# Mutating a minibinder against a ribonuclease regulator domain

The target is a regulator of ribonuclease activity B domain-containing protein from Pseudomonadota.

Target sequence: METAALTSHEEKDAMVRAALAEQGDSGITPRHTLFYFYGEEEAHGDLCEVARRAGFLTRGQGDMTVLETTMAVDEASFAPVSAMMQTWAAAFQLDYDGWECAVVTN

Starting minibinder: NSNKALKMANVQVSPDMFIMLVLHKGKVALFLRVDGEDSLYTYTIEEFLEAIEEYREENEEVYEILKEIKEEVL

Co-folded model of the target and the binder:
């Protein structure tokens, strides 16, 4: 049985949402959101296949794959997606490097 | 060579219970969010089957969900 440490992503996700909140963005309005994966070229194909089935747009830039979607990023909406990204990284032996999104204020 | 045996399952039971599994090339990545704690494991299939049984006494609800996921993906 092998356990990976998960707290660094949870902390990073909270920091991004705190930065949005400082700009008056609760994260609840869907917005353009991007996820970054690094690793071997073979693994990118597998990631893209599963990500497309899940509804993400996929594109490659060198050793990086970017997944894109429109989604809310408040904690409740983001938590299962964050889990998905971490699980895919483990499954395909990629490095999930985090996410970013457009800012939406009203 | 086209070896595309890739399967996934996920279950959102509550805000505090989420389970996700990816089966790829005979290996399992299992994510568990339970009682405010996240865990991510990588297993062989044999290790996964053993791990499921550990939950029988520790958390019956997780155990039942994992059995259902096993039947769906294996």
């Amino acid at each position: 049985m092998e356990t990976a440490a998960l707290t660094s992503h949870e902390e990073k996700d909270a920091m991004v949402r705190a930065a949005l909140a400082e700009q008056g963005d609760s994260g609840i309005t869907p917005r353009h959101t991007l996820f970054y994966f690094y690793g071997e070229e073979e693994a990118h194909g597998d990631l893209c296949e599963v990500a497309r089935r899940a509804g993400f747009l996929t594109r490659g830039q060198g050793d990086m794959t970017v997944l894109e979607t429109t989604m809310a990023v408040d904690e409740a909406s983001f938590a299962p997606v964050s889990a998905m990204m971490q699980t895919w990284a483990a499954a395909f032996q990629l490095d999930y490097d985090g996410w970013e999104c457009a800012v939406v204020t009203n | 060579n086209s070896n595309k045996a890739l399967k996934m399952a996920n279950v959102q039971v509550s805000p505090d219970m989420f389970i996700m599994l990816v089966l790829h090339k005979g290996k399992v990545a299992l994510f568990l969010r339970v009682d405010g704690e996240d865990s991510l494991y990588t297993y062989t299939i044999e290790e996964f089957l053993e791990a499921i049984e550990e939950y029988r006494e520790e958390n019956e609800e997780v155990y039942e969900i994992l059995k259902e996921i096993k039947e769906e993906v294996l």

All structures and effects described here are computed predictions, and real binding may differ.

## Trial 1: D38Y

In the starting design, the first baseline, Asp38 on strand 4 lies near the like-charged target Glu10. With D38Y, the design is predicted to bind much worse and cannot be placed reliably on the target. The mutation removes a possible repulsion, but the large ring may not fit here.

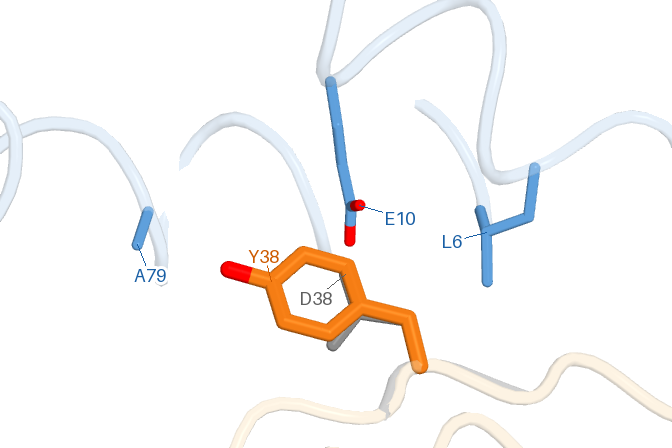
D38Y near target Leu6, Glu10 and Ala79, with the old side chain gray, the new one orange and target residues blue. In every panel, a dashed line is a polar contact in that particular model; the text counts only contacts that most of the models share.

## Trial 2: K4R and D38A

K4R changes a loop lysine with no lasting target contact, while D38A removes the charge near target Glu10. Binding is predicted to stay about the same, so the baseline stands. Arg4 remains free, Ala38 grazes Glu10, and binder Arg33 gains a salt bridge to that glutamate. The better charge pairing brings no evident benefit.

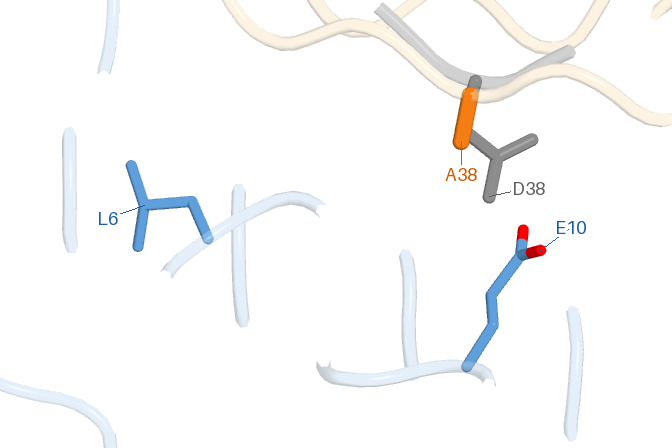
D38A beside target Leu6 and Glu10.

## Trial 3: A29I

Binder Ala29, on strand 3, rests against target Ala90 and Ala91. A29I is expected to make little difference to binding and is not kept. Isoleucine also reaches target Thr87, as does binder Phe31, but binder Val22 loses Thr87 and binder Leu40 loses target Gln86. The gains and losses may cancel.

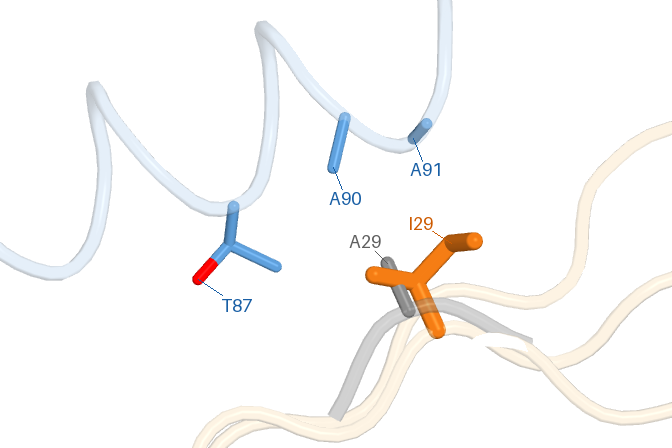
A29I with target Thr87, Ala90 and Ala91.

## Trial 4: V22L and L40I

Binder Val22 on strand 2 touches target Thr87 and Ala91, and Leu40 on strand 4 touches target Leu6, Gln86 and Ala90. Together, V22L and L40I are predicted to impair binding, and both are dropped. No dependable arrangement of the complex emerges. Both mutations preserve hydrophobicity, which suggests that shape matters, though neither can be blamed alone.

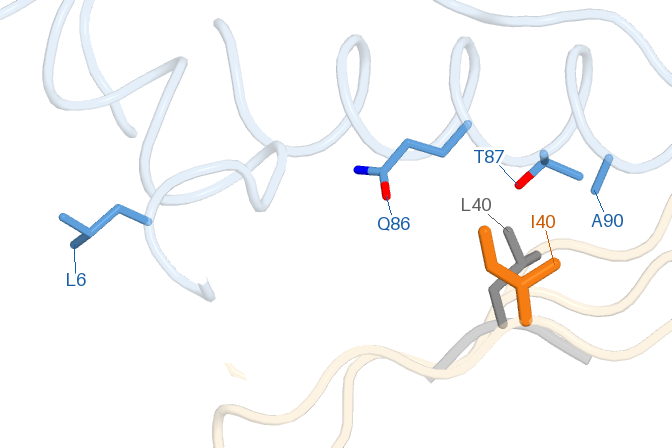
L40I with target Leu6, Gln86, Thr87 and Ala90.

## Trial 5: F31I

Phe31, on binder strand 3, lies against target Ala83. The F31I variant is expected to be a much weaker binder and is set aside. Its position on the target is uncertain. A broad ring may cover the small alanine in a way that a shorter, branched side chain cannot.

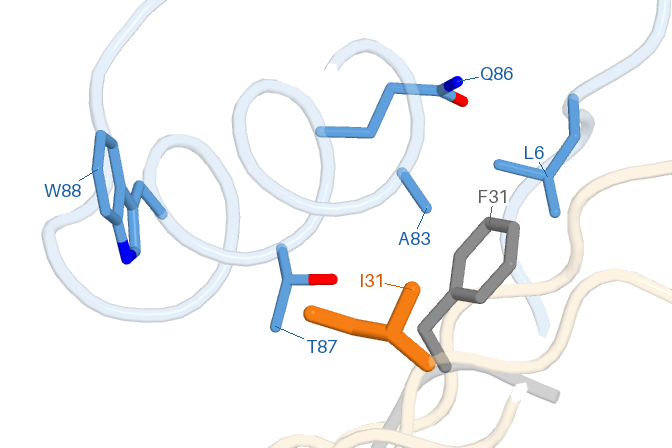
F31I laid onto the earlier design's pose, with target Leu6, Ala83, Gln86, Thr87 and Trp88.

## Trial 6: F31V

F31V replaces the same ring over target Ala83 with valine. This design is also predicted to bind much worse, so Phe31 stays. Again the complex has no well-defined arrangement. Valine generally suits β-strands, but that apparently does not make up for the lost aromatic surface.

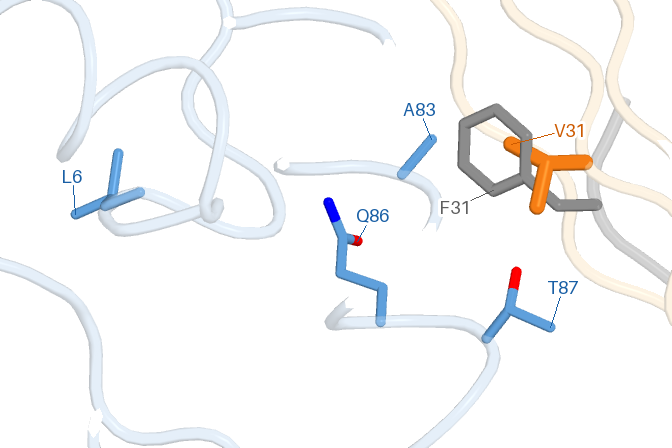
F31V with target Leu6, Ala83, Gln86 and Thr87.

## Trial 7: M20I

Met20, on binder strand 2, contacts Met84, Thr87 and Trp88 along a target helix. M20I is predicted to improve binding greatly and enters the baseline. Ile20 keeps Met84 and Thr87 and exchanges Trp88 for target Ala83. Binder Leu6 and Met8 gain target Glu49 and Arg53, respectively, while binder Val22 loses Thr87. Being β-branched and less flexible than methionine, isoleucine may steady the strand and seat it more snugly against the helix.

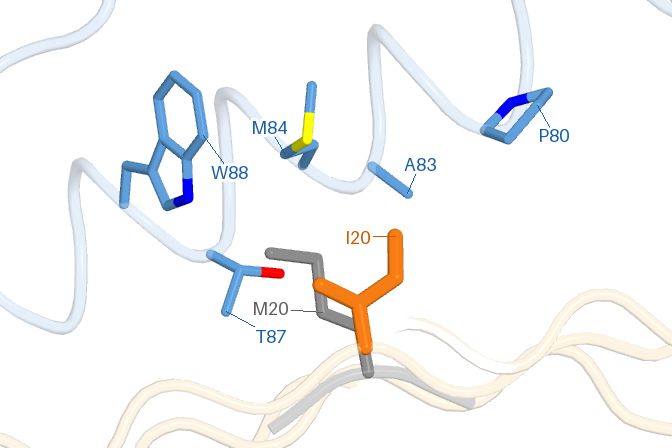
M20I among target Pro80, Ala83, Met84, Thr87 and Trp88.

## Trial 8: L6Y

The binder's Leu6, in a loop, touches target Glu49, Val50 and Phe92 and makes a backbone hydrogen bond to target Arg53. L6Y leaves predicted binding much as it was and is not adopted. Tyrosine retains only Glu49 and Val50. Binder Val22 regains target Thr87, and Arg53 loses binder Met8 while meeting the like-charged binder Lys4. The loop seems to accommodate the ring without profiting from it.

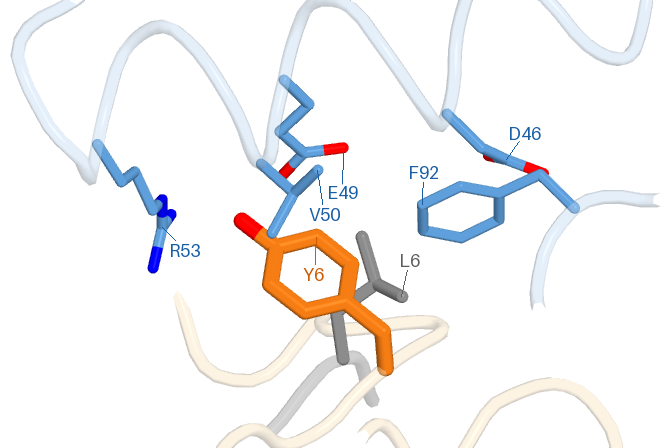
L6Y with target Asp46, Glu49, Val50, Arg53 and Phe92.

## Trial 9: S39W and L40R

On binder strand 4, Ser39 just brushes target Leu6, while Leu40 sits against target Leu6, Gln86 and Ala90. The design carrying S39W and L40R is expected to be a weaker binder and is discarded. Trp39 finds no consistent partner, and Arg40 makes a hydrogen bond to Gln86 in place of leucine's packing. Lost nonpolar contact is a plausible cause, although the tryptophan may contribute.

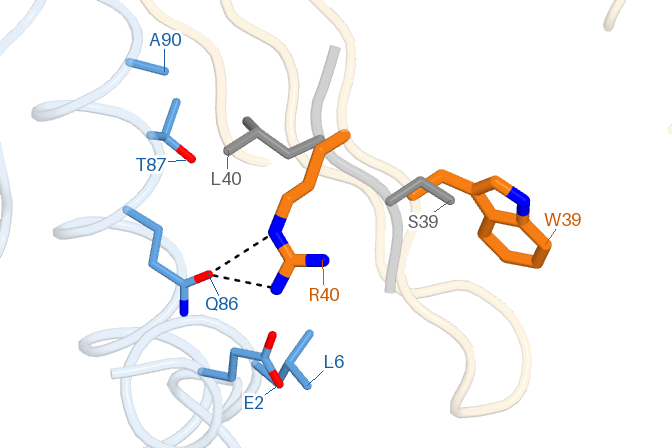
S39W and L40R with target Glu2, Leu6, Gln86, Thr87 and Ala90.

## Trial 10: Q12I

Gln12, on binder strand 1, scarcely reaches target Pro80. With Q12I, the design is predicted to bind better and becomes the baseline. Ile12 settles against the proline, whose nonpolar ring probably suits a hydrocarbon better than an amide. Binder Pro15 gains target Ala76 and binder Leu6 gains target Asp46, although binder Ile20 loses target Ala83.

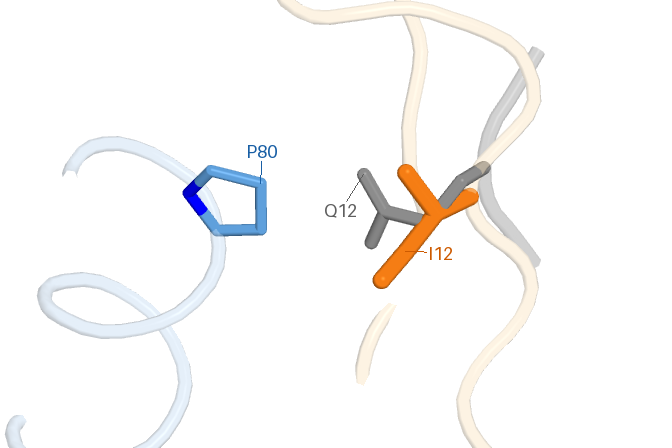
Q12I beside target Pro80.

## Trial 11: T42V

Thr42, on binder strand 4, now makes only glancing contact with target Ala90. T42V, which swaps a hydroxyl for a methyl group, is predicted to be about neutral for binding and is not retained. Val42 also just skims Ala90, while binder Leu40 gains target Thr87. Position 42 may be too peripheral for this swap to matter.

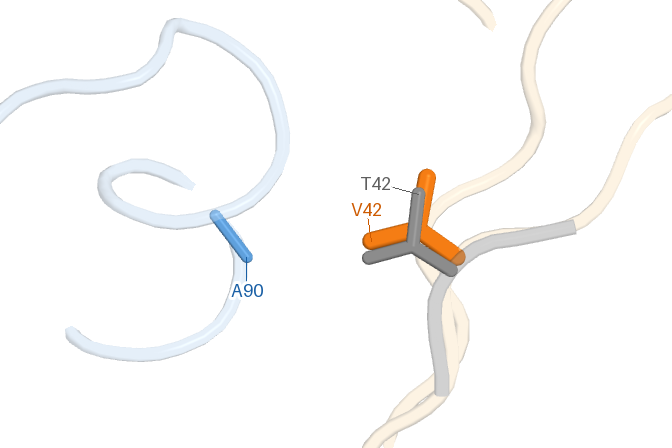
T42V beside target Ala90.

## Trial 12: M8Q and N59H

Binder Met8 on strand 1 touches target Val50 and Arg53, whereas Asn59, in a binder loop, has no stable target contact. With M8Q and N59H, the design is expected to bind about as well as the baseline, which remains in place. Gln8 keeps Val50, leaves Arg53, and both touches and hydrogen-bonds to target Trp88. His59 stays unengaged. Binder Ile20 and Val22 regain target Ala83 and Thr87, respectively. These contacts do not explain the absence of a gain.

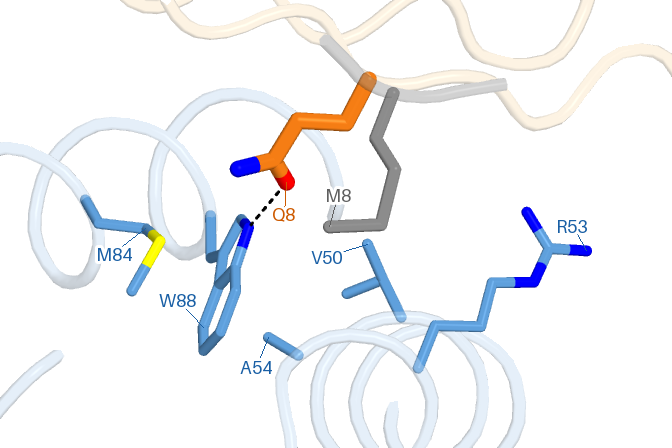
M8Q with target Val50, Arg53, Ala54, Met84 and Trp88.

## Trial 13: K4D

K4D reverses the charge of binder Lys4, a loop residue with no persistent target partner. No appreciable change in binding is predicted, and the baseline keeps lysine. Asp4 finds no partner either, so it probably lies too far from the target for its charge to count.

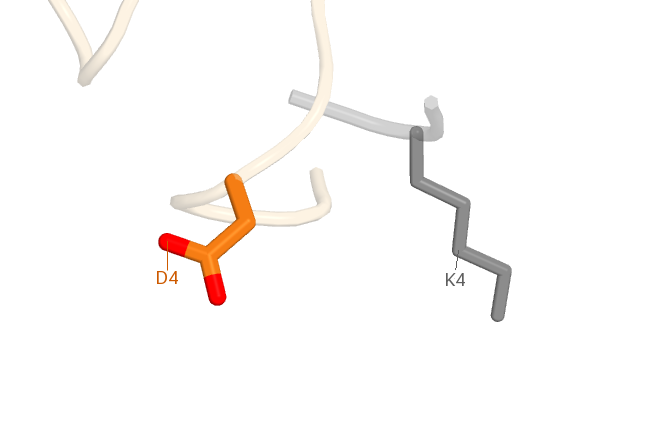
K4D, with the old binder laid onto the new pose and no target residue near enough to draw.

## Trial 14: M8Q and L21A

M8Q again replaces the methionine beside target Val50 and Arg53. This time it comes with L21A, which shortens a strand 2 leucine lacking steady target contact. The variant is expected to be a stronger binder, and both mutations join the baseline.

As before, Gln8 touches target Val50 and Trp88 and hydrogen-bonds to the latter, and binder Ile20 and Val22 regain target Ala83 and Thr87. Val22 also loses a contact with target Phe92, and Ala21 does not engage the target. Since the interface resembles that of trial 12, L21A may help indirectly, or N59H may have masked a benefit of Gln8. Neither retained mutation is tested alone.

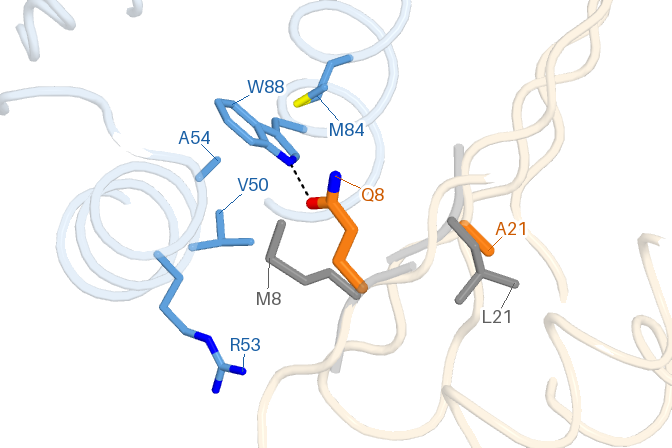
M8Q and L21A with target Val50, Arg53, Ala54, Met84 and Trp88.

## Trial 15: I20M

Binder Ile20 now rests on target Ala83, Met84 and Thr87. Restoring the original residue with I20M is predicted to impair binding, so isoleucine stays. Met20 trades Thr87 for target Pro80, and binder Ala29 gains target Ala90. Methionine trails isoleucine in both backgrounds despite making different contacts, supporting the idea that a compact, less flexible side chain fits here.

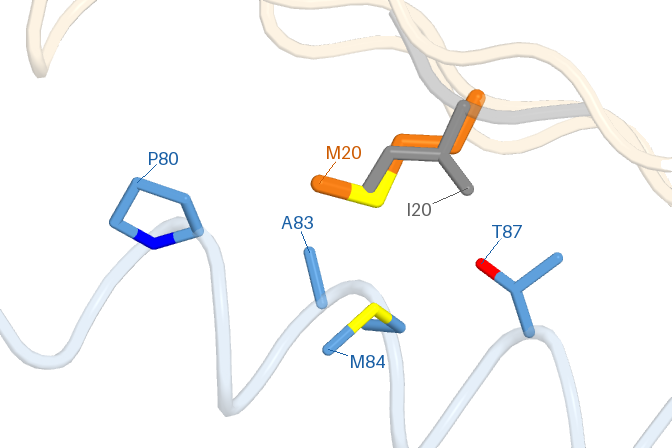
I20M among target Pro80, Ala83, Met84 and Thr87.

## Trial 16: H24F

His24, on binder strand 2, lies against target Asp46 and Phe92 and forms hydrogen bonds to Asp46 and the backbone of target Ala91. The H24F variant is predicted to bind worse and is not kept. Phenylalanine preserves the packing but makes neither hydrogen bond, suggesting that histidine's ring nitrogens matter.

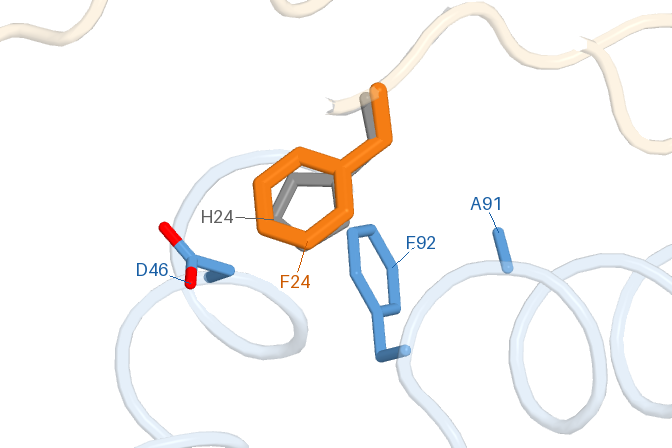
H24F with target Asp46, Ala91 and Phe92.

## Trial 17: F31I

F31I is repeated on the current baseline, where binder Phe31 touches target Leu6 as well as Ala83. The mutation is again predicted to impair binding severely and is rejected. Ile31 retains only Ala83, and binder Leu40 loses target Leu6 and Gln86. The ring therefore appears to support neighboring packing in addition to its own.

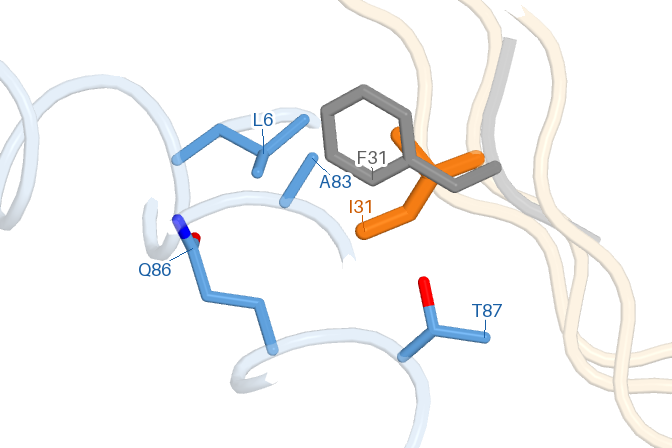
F31I with target Leu6, Ala83, Gln86 and Thr87.

## What the target favors

The best design carries M8Q, Q12I, M20I and L21A and is expected to be a much stronger binder than the starting design.

Final sequence: NSNKALKQANVIVSPDMFIIAVLHKGKVALFLRVDGEDSLYTYTIEEFLEAIEEYREENEEVYEILKEIKEEVL

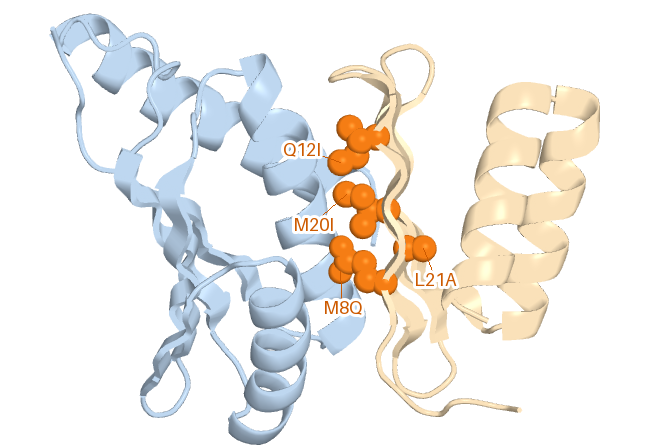
The final complex, with the target pale blue, the binder pale orange and side chains that differ from the start as orange spheres.

The predictions favor a largely nonpolar sheet laid against the target helix that bears Pro80 through Phe92. On the binder, they prefer an aromatic ring at position 31 over target Ala83, a compact isoleucine at 20 against target Met84 and Thr87, and a hydrophobic residue at 12 beside Pro80. Binder Leu6, Pro15, Phe18, Val22, Ala29 and Leu40 complete this surface.

Polar groups appear to fit where they combine a hydrogen bond with packing, as binder His24 does at target Asp46. Binder Gln8 does likewise at target Trp88, though a predicted gain appears only in combination with Ala21.

The predictions argue against isoleucine or valine at binder position 31, methionine at 20, phenylalanine at 24 and tyrosine at 38, and against both paired mutations that replace Leu40. The substitutions tried at 4, 6, 29 and 42 offer little, as does alanine at 38 alongside Arg4.